Designing a minibinder against an archaeal ArsR-family regulator

The target is an archaeal transcriptional regulator of the ArsR family, possibly a single domain of it.

Target sequence: MKMPEHVSKEIEMIGGIDKIIEKLPDESQISRQSQIYVALSSSLRLKILNLLSIQPLCVCVIQKITKTSPSKLSYHLSVLADNNLIEGNRDASWITYRLTDLGKKYVF

The site comprises a helical face, running from target Pro70 to Asp82, and neighbouring strands that carry Glu87 to Arg90, Ile95 and Tyr97. The binder has 92 residues and begins without a reliable predicted pose.

Starting sequence: NEEAAALGLTPEEAEERMEAEYAARMFPVNAEAFERLAAEPSPENYHEIKQLMFRIEMRLQGLQYHGAAEPFRPRLERLRAVFERLRRRFEQ

All structures and outcomes here are computed, and none has been tested by experiment. Each round makes substitutions in the baseline, the best design so far.

Round 1. Grafting p.Glu19Met + p.Gln61Leu onto the starting design improves its predicted grip, and both are carried forward. A credible pose emerges, with Met19, in the binder's second helix, lying against target Lys72 and Tyr75. Methionine plausibly suits the lysine's hydrocarbon stem and the aromatic ring. Leu61, in the third helix, makes no lasting contact, but the two effects cannot be separated.

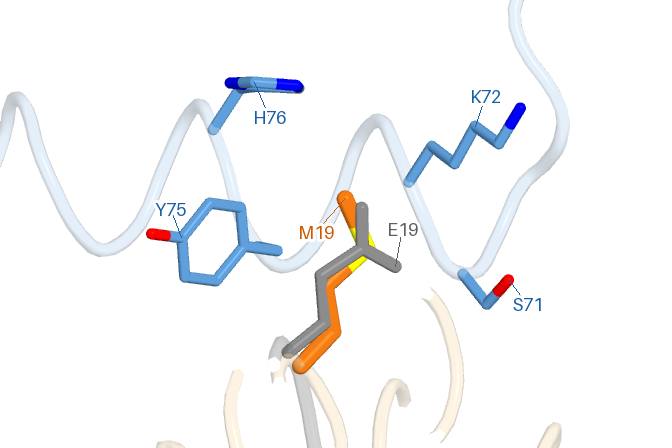
p.Glu19Met near target Ser71, Lys72, Tyr75 and His76, with the old side chain gray, the new one orange and target residues blue. Throughout, dashed lines are the polar contacts of just the one model drawn; the text counts only contacts that most of the models share.

Round 2. Carrying p.Tyr22Leu + p.His47Arg + p.Lys50Leu, the binder is predicted to bind far worse than the baseline. In the baseline, Tyr22 rests on target Tyr75 and Val79 and hydrogen-bonds to Asp82. In the third helix, His47 bonds to target Glu87 and Lys50 grazes Asn89. The variant has no dependable pose, so blame cannot be assigned.

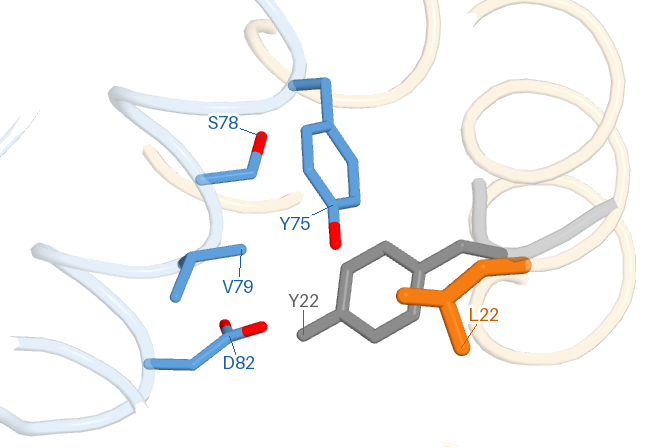
p.Tyr22Leu, superimposed on the baseline's pose, with target Tyr75, Ser78, Val79 and Asp82.

Round 3. p.Glu12Phe + p.Gln51His + p.Tyr65Met leaves a much weaker predicted binder, with no settled pose. Glu12 only brushes target Lys72, whereas Tyr65 covers Pro70 and Ser71, and Gln51 lies along Glu87 and hydrogen-bonds to the Gly88 backbone. Histidine may lack the reach for that bond.

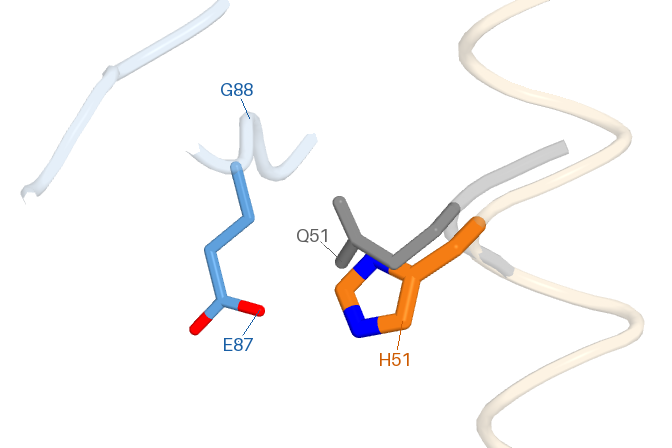
p.Gln51His beside target Glu87 and Gly88.

Round 4. Adding p.Tyr22Phe + p.Arg55Leu loosens the modelled grip, and the pose becomes uncertain. Phenylalanine lacks the hydroxyl that Tyr22 offers target Asp82. Leucine cannot reproduce the hydrogen bonds from Arg55 to target Asn84 and the Ala81 backbone. Either loss could matter.

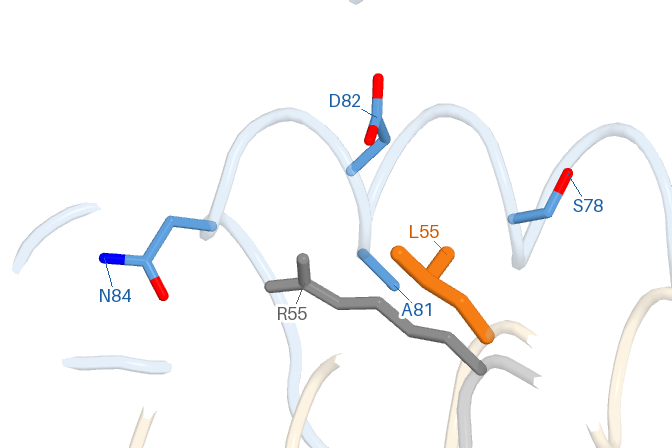
p.Arg55Leu with target Ser78, Ala81, Asp82 and Asn84.

Round 5. With p.Met19Ala + p.Phe54Trp, the binder is expected to bind far worse, and no convincing pose is found. Alanine probably falls short of target Lys72 and Tyr75, which Met19 covers. Tryptophan may crowd the strand surface under Phe54, formed by target Gly88, Asn89, Arg90 and Ile95.

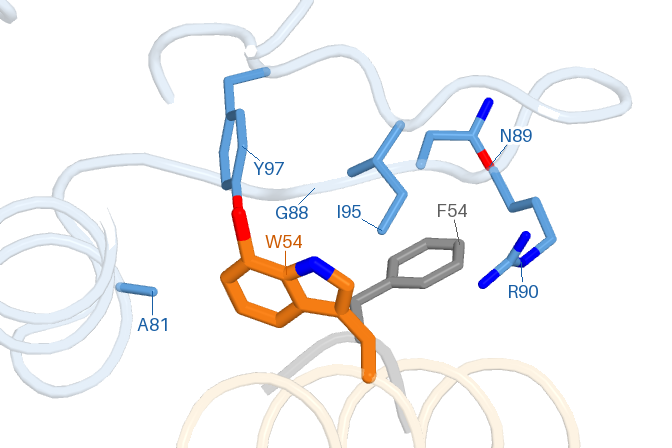
p.Phe54Trp over target Gly88, Asn89, Arg90, Ile95 and Tyr97.

Round 6. p.Tyr22Leu + p.Phe54Tyr gives an about equally good predicted binder, and the baseline stays. Leu22 keeps target Tyr75 but loses Val79 and Asp82. Tyr54 retains the phenylalanine's packing and adds a hydrogen bond to the target Arg90 backbone, while binder Arg55 trades its hydrogen bonds for a salt bridge with Asp82. Gains may offset losses, and Leu22 evidently need not destroy the pose.

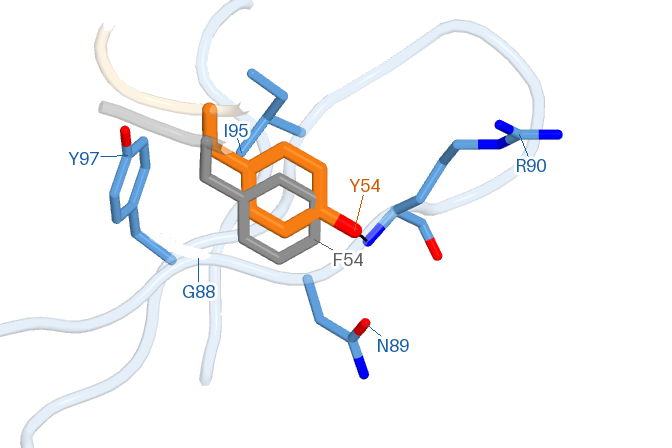
p.Phe54Tyr with target Gly88, Asn89, Arg90, Ile95 and Tyr97.

Round 7. Introducing p.His47Tyr + p.Gln51Tyr + p.Gly62Glu greatly weakens the predicted grip and leaves the pose unresolved. Bulky rings replace the binder's hydrogen-bonding partners for target Glu87 and Gly88, and may fit that strand poorly. Glutamate also adds charge where Gly62 skims target Ser74.

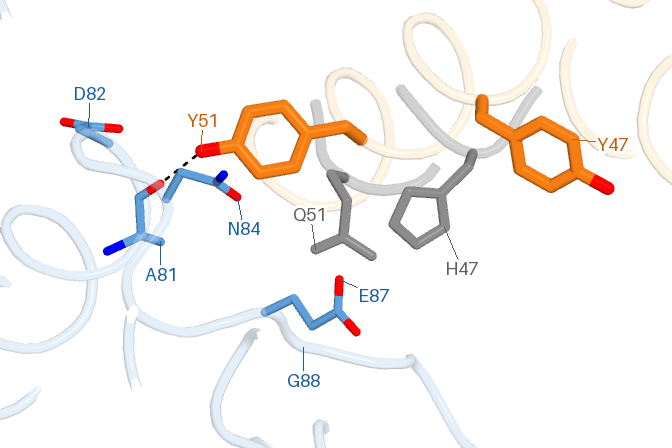
p.Gln51Tyr and p.His47Tyr near target Asn84, Glu87 and Gly88.

Round 8. Bearing p.Glu15Ile + p.Gly62Glu + p.Tyr65Trp, the binder is predicted to bind much like the baseline, which is retained. Ile15 forfeits the salt bridge to target Lys72. In apparent compensation, Glu62 hydrogen-bonds to target Ser74 and Ser78, and Trp65 extends the packing on Pro70 and Ser71 to Ser74. Since Glu62 can be accommodated, the tyrosines become likelier suspects in round 7.

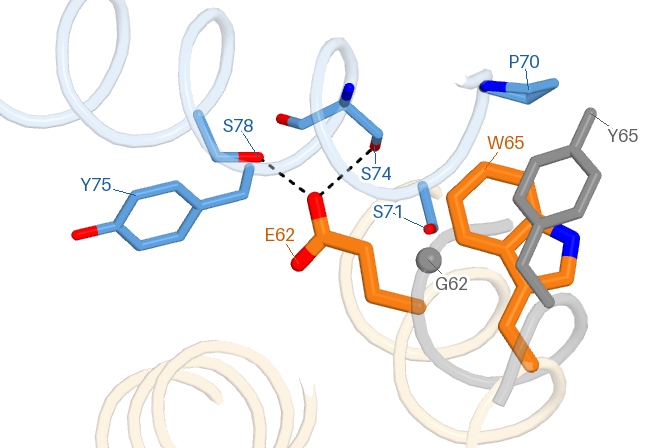
p.Tyr65Trp and p.Gly62Glu with target Pro70, Ser71, Ser74 and Ser78.

Round 9. p.Glu16Asp + p.Tyr65Phe makes for a weaker binder in the model. Phe65 still covers target Pro70 and Ser71. Asp16, one carbon shorter than glutamate, loses both the hydrogen bond to target Ser71 and the packing on Lys72, which makes it the more likely cause.

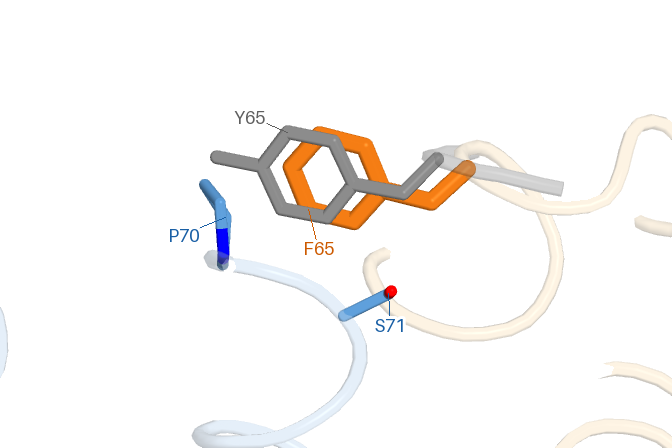
p.Tyr65Phe against target Pro70 and Ser71.

Round 10. Placing p.Met58Ser in the baseline loosens its computed grip, and the pose is no longer trustworthy. Met58 spans target Ser74 on the helix and Tyr97 on a strand, and its backbone hydrogen-bonds to Ser74. Serine has the same backbone but little bulk, so lost packing is the probable explanation.

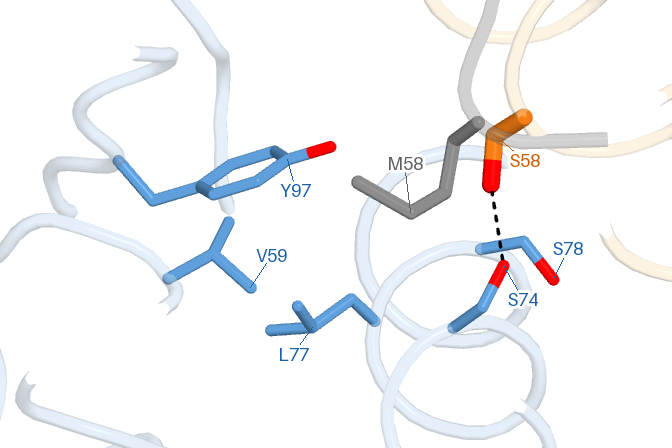
p.Met58Ser among target Val59, Ser74, Leu77, Ser78 and Tyr97.

Round 11. Carrying p.Glu15Arg, the binder is predicted to bind far worse and has no reliable pose. Glu15 forms a salt bridge with target Lys72, and arginine reverses that charge. Because uncharged isoleucine is tolerated in round 8, repulsion seems a better explanation than the missing bridge alone.

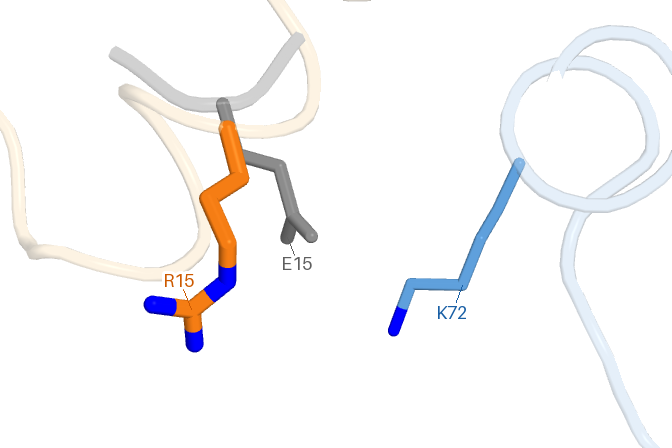
p.Glu15Arg and target Lys72.

Round 12. p.Phe54Ile yields a stronger predicted binder and enters the baseline. Isoleucine keeps target Gly88, Asn89 and Ile95 and exchanges Arg90 for Tyr97. Binder Lys50 now packs against target Asn89 and Arg55 pairs with Asp82, though the Glu16 bond to Ser71 and the Arg55 bond to Asn84 lapse. The compact, branched side chain may seat the helix better on the strands.

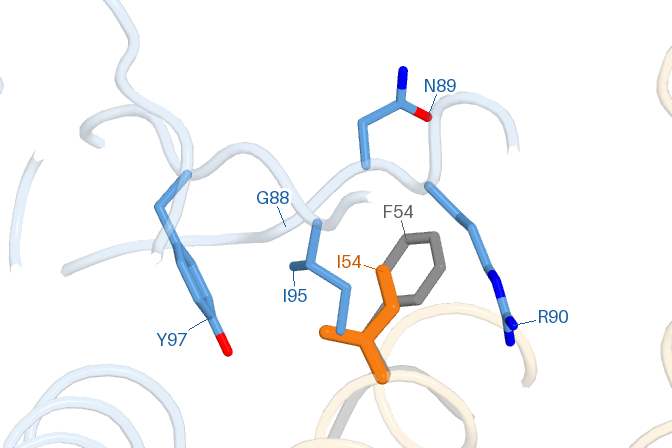
p.Phe54Ile over target Gly88, Asn89, Arg90, Ile95 and Tyr97.

Round 13. Grafting p.Glu12Leu + p.Gln51Leu + p.Gly62Pro onto the new baseline sharply loosens its predicted grip, leaving no clear pose. Glu12 has little target contact to lose. Leucine cannot supply the side-chain hydrogen bond from position 51 to target Gly88, and proline may distort the binder's third helix beside target Pro70, Ser71 and Ser74.

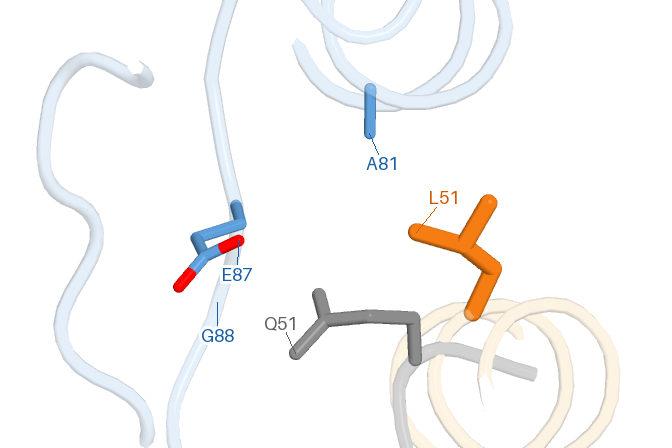
p.Gln51Leu near target Ala81, Glu87 and Gly88.

Round 14. With p.Glu15Asp + p.Gln51Lys + p.Ile54Leu, the binder is expected to bind much worse. Asp15 keeps the charge but loses the bridge to target Lys72, Lys51 lets go of Glu87 and Gly88, and Leu54 loses Tyr97. Binder His47 and Lys50 also release their strand partners. Suitable charge or hydrophobicity seems insufficient without suitable geometry.

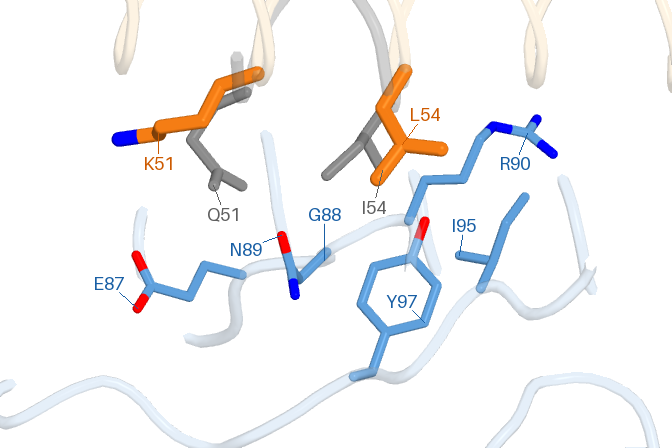
p.Ile54Leu and p.Gln51Lys with target Glu87, Gly88, Asn89, Ile95 and Tyr97.

Round 15. p.Glu32Ala + p.Met53Leu + p.Arg59Lys produces a far stronger predicted binder, and all three join the baseline. Lys59 preserves the arginine's salt bridge with target Asp82 and adds packing on Ser78. Binder Met18 gains target Tyr75 and Tyr22 gains Ser78 and Val79, while Lys50 leaves Asn89. Closer seating on the target helix may explain the gain. Positions 32 and 53 make no steady target contact before or after, but could act through the binder's fold.

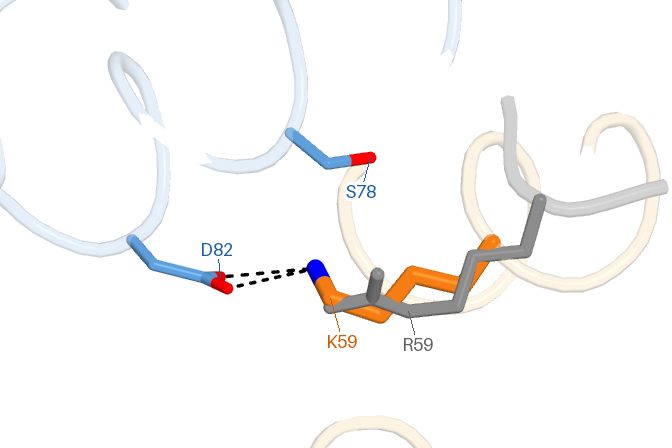
p.Arg59Lys beside target Ser78 and Asp82.

Round 16. Adding p.Tyr22Val + p.Glu57Asp + p.Tyr65Gly greatly reduces the modelled grip. Asp57 maintains the salt bridge with target Arg90, but Val22 and Gly65 both lose their hold on the target helix. The pose shifts, and binder Glu15, Met18 and Met19 lose contacts with target Lys72 and Tyr75. Removing both rings probably leaves too little surface to anchor this side.

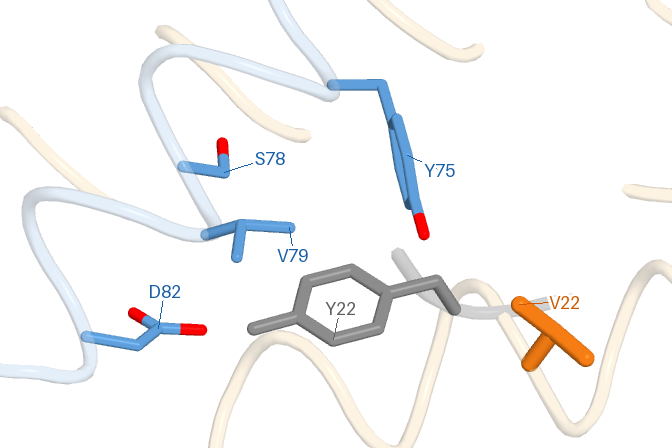
p.Tyr22Val with target Tyr75, Ser78, Val79 and Asp82.

Round 17. Carrying p.Arg55Lys, the binder is predicted to bind like the baseline, so arginine stays. Lysine keeps the packing and backbone hydrogen bond at target Ala81, and trades packing on Asp82 for a bond to Asn84. Either long, positive side chain appears to serve.

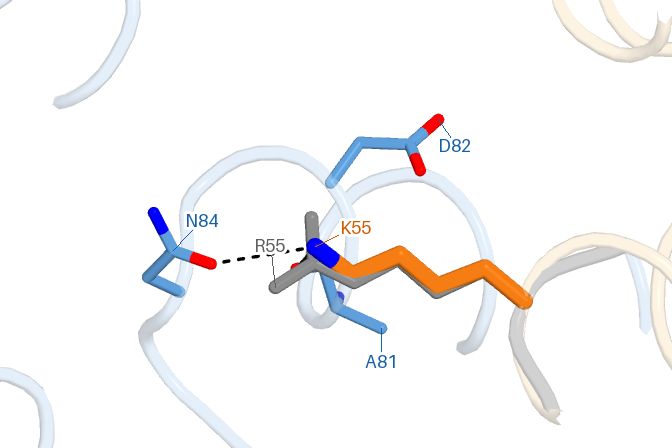
p.Arg55Lys near target Ala81, Asp82 and Asn84.

Round 18. p.Glu15Met + p.His47Asp + p.Lys50Tyr leaves predicted binding about equal and is not adopted. The links from position 15 to target Lys72 and from 47 to Glu87 disappear, and binder Arg80 comes near the like-charged target Arg90. Tyr50 may compensate: where lysine only grazes target Asn89, it packs there and hydrogen-bonds to both Asn89 and the Arg90 backbone.

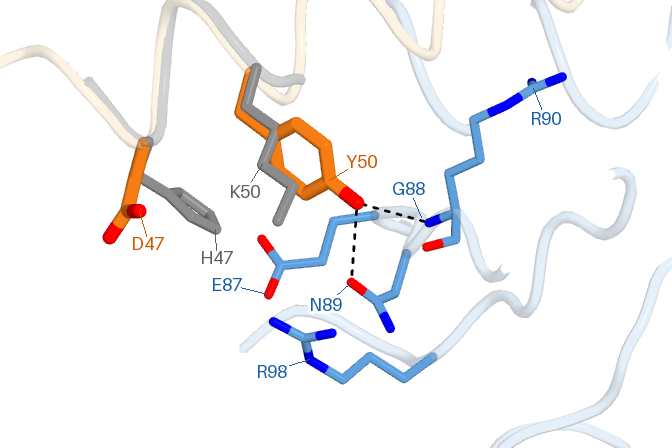
p.Lys50Tyr and p.His47Asp with target Glu87, Gly88, Asn89, Arg90 and Arg98.

Round 19. Introducing p.Met18Val leaves the computed grip essentially unchanged, and methionine is retained. Met18 lies against target Tyr75, which the shorter valine scarcely reaches, so this contact appears to contribute little.

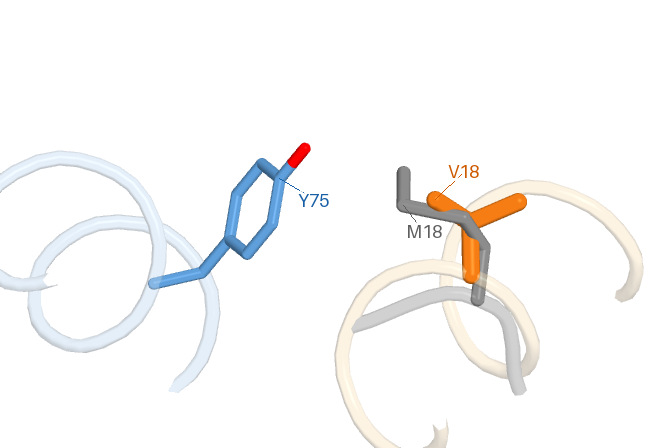
p.Met18Val beside target Tyr75.

The best design is that of round 15, combining p.Glu19Met + p.Glu32Ala + p.Met53Leu + p.Phe54Ile + p.Arg59Lys + p.Gln61Leu. Its interface is confidently modelled, and it is predicted to bind far better than the starting design.

Final sequence: NEEAAALGLTPEEAEERMMAEYAARMFPVNAAAFERLAAEPSPENYHEIKQLLIRIEMKLLGLQYHGAAEPFRPRLERLRAVFERLRRRFEQ

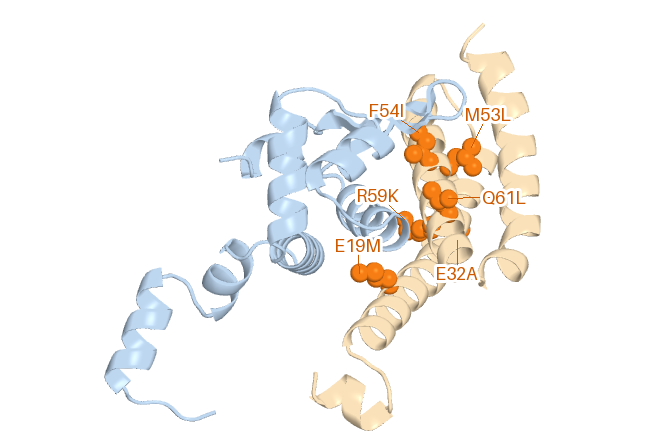
The final complex, with the target pale blue, the binder pale orange and side chains that differ from the start as orange spheres.

Against the target's helical face, the predictions favor broad packing: binder Met19 on Lys72 and Tyr75, Tyr22 on Tyr75 and Val79, a ring at 65 on Pro70, and Met58 between Ser74 and Tyr97. Against the strands, they favor isoleucine at binder position 54 over phenylalanine. Gln51 also looks worth keeping for the target Gly88 backbone, since every variant replacing it fares far worse, though it is never changed alone.

Around this core, the favored polar groups are glutamates at binder positions 15 and 16 for target Lys72 and Ser71, an acid at 57 for Arg90, arginine or lysine at 55 for Ala81, and lysine at 59 for Ser78 and Asp82. Binder positions 18, 47 and 50 appear more flexible. The predictions argue most directly against a positive charge at 15 and a small side chain at 58 and, from combined substitutions only, against shortening the glutamates at 15 and 16, stripping bulk from 19, 22 and 65, or putting proline at 62.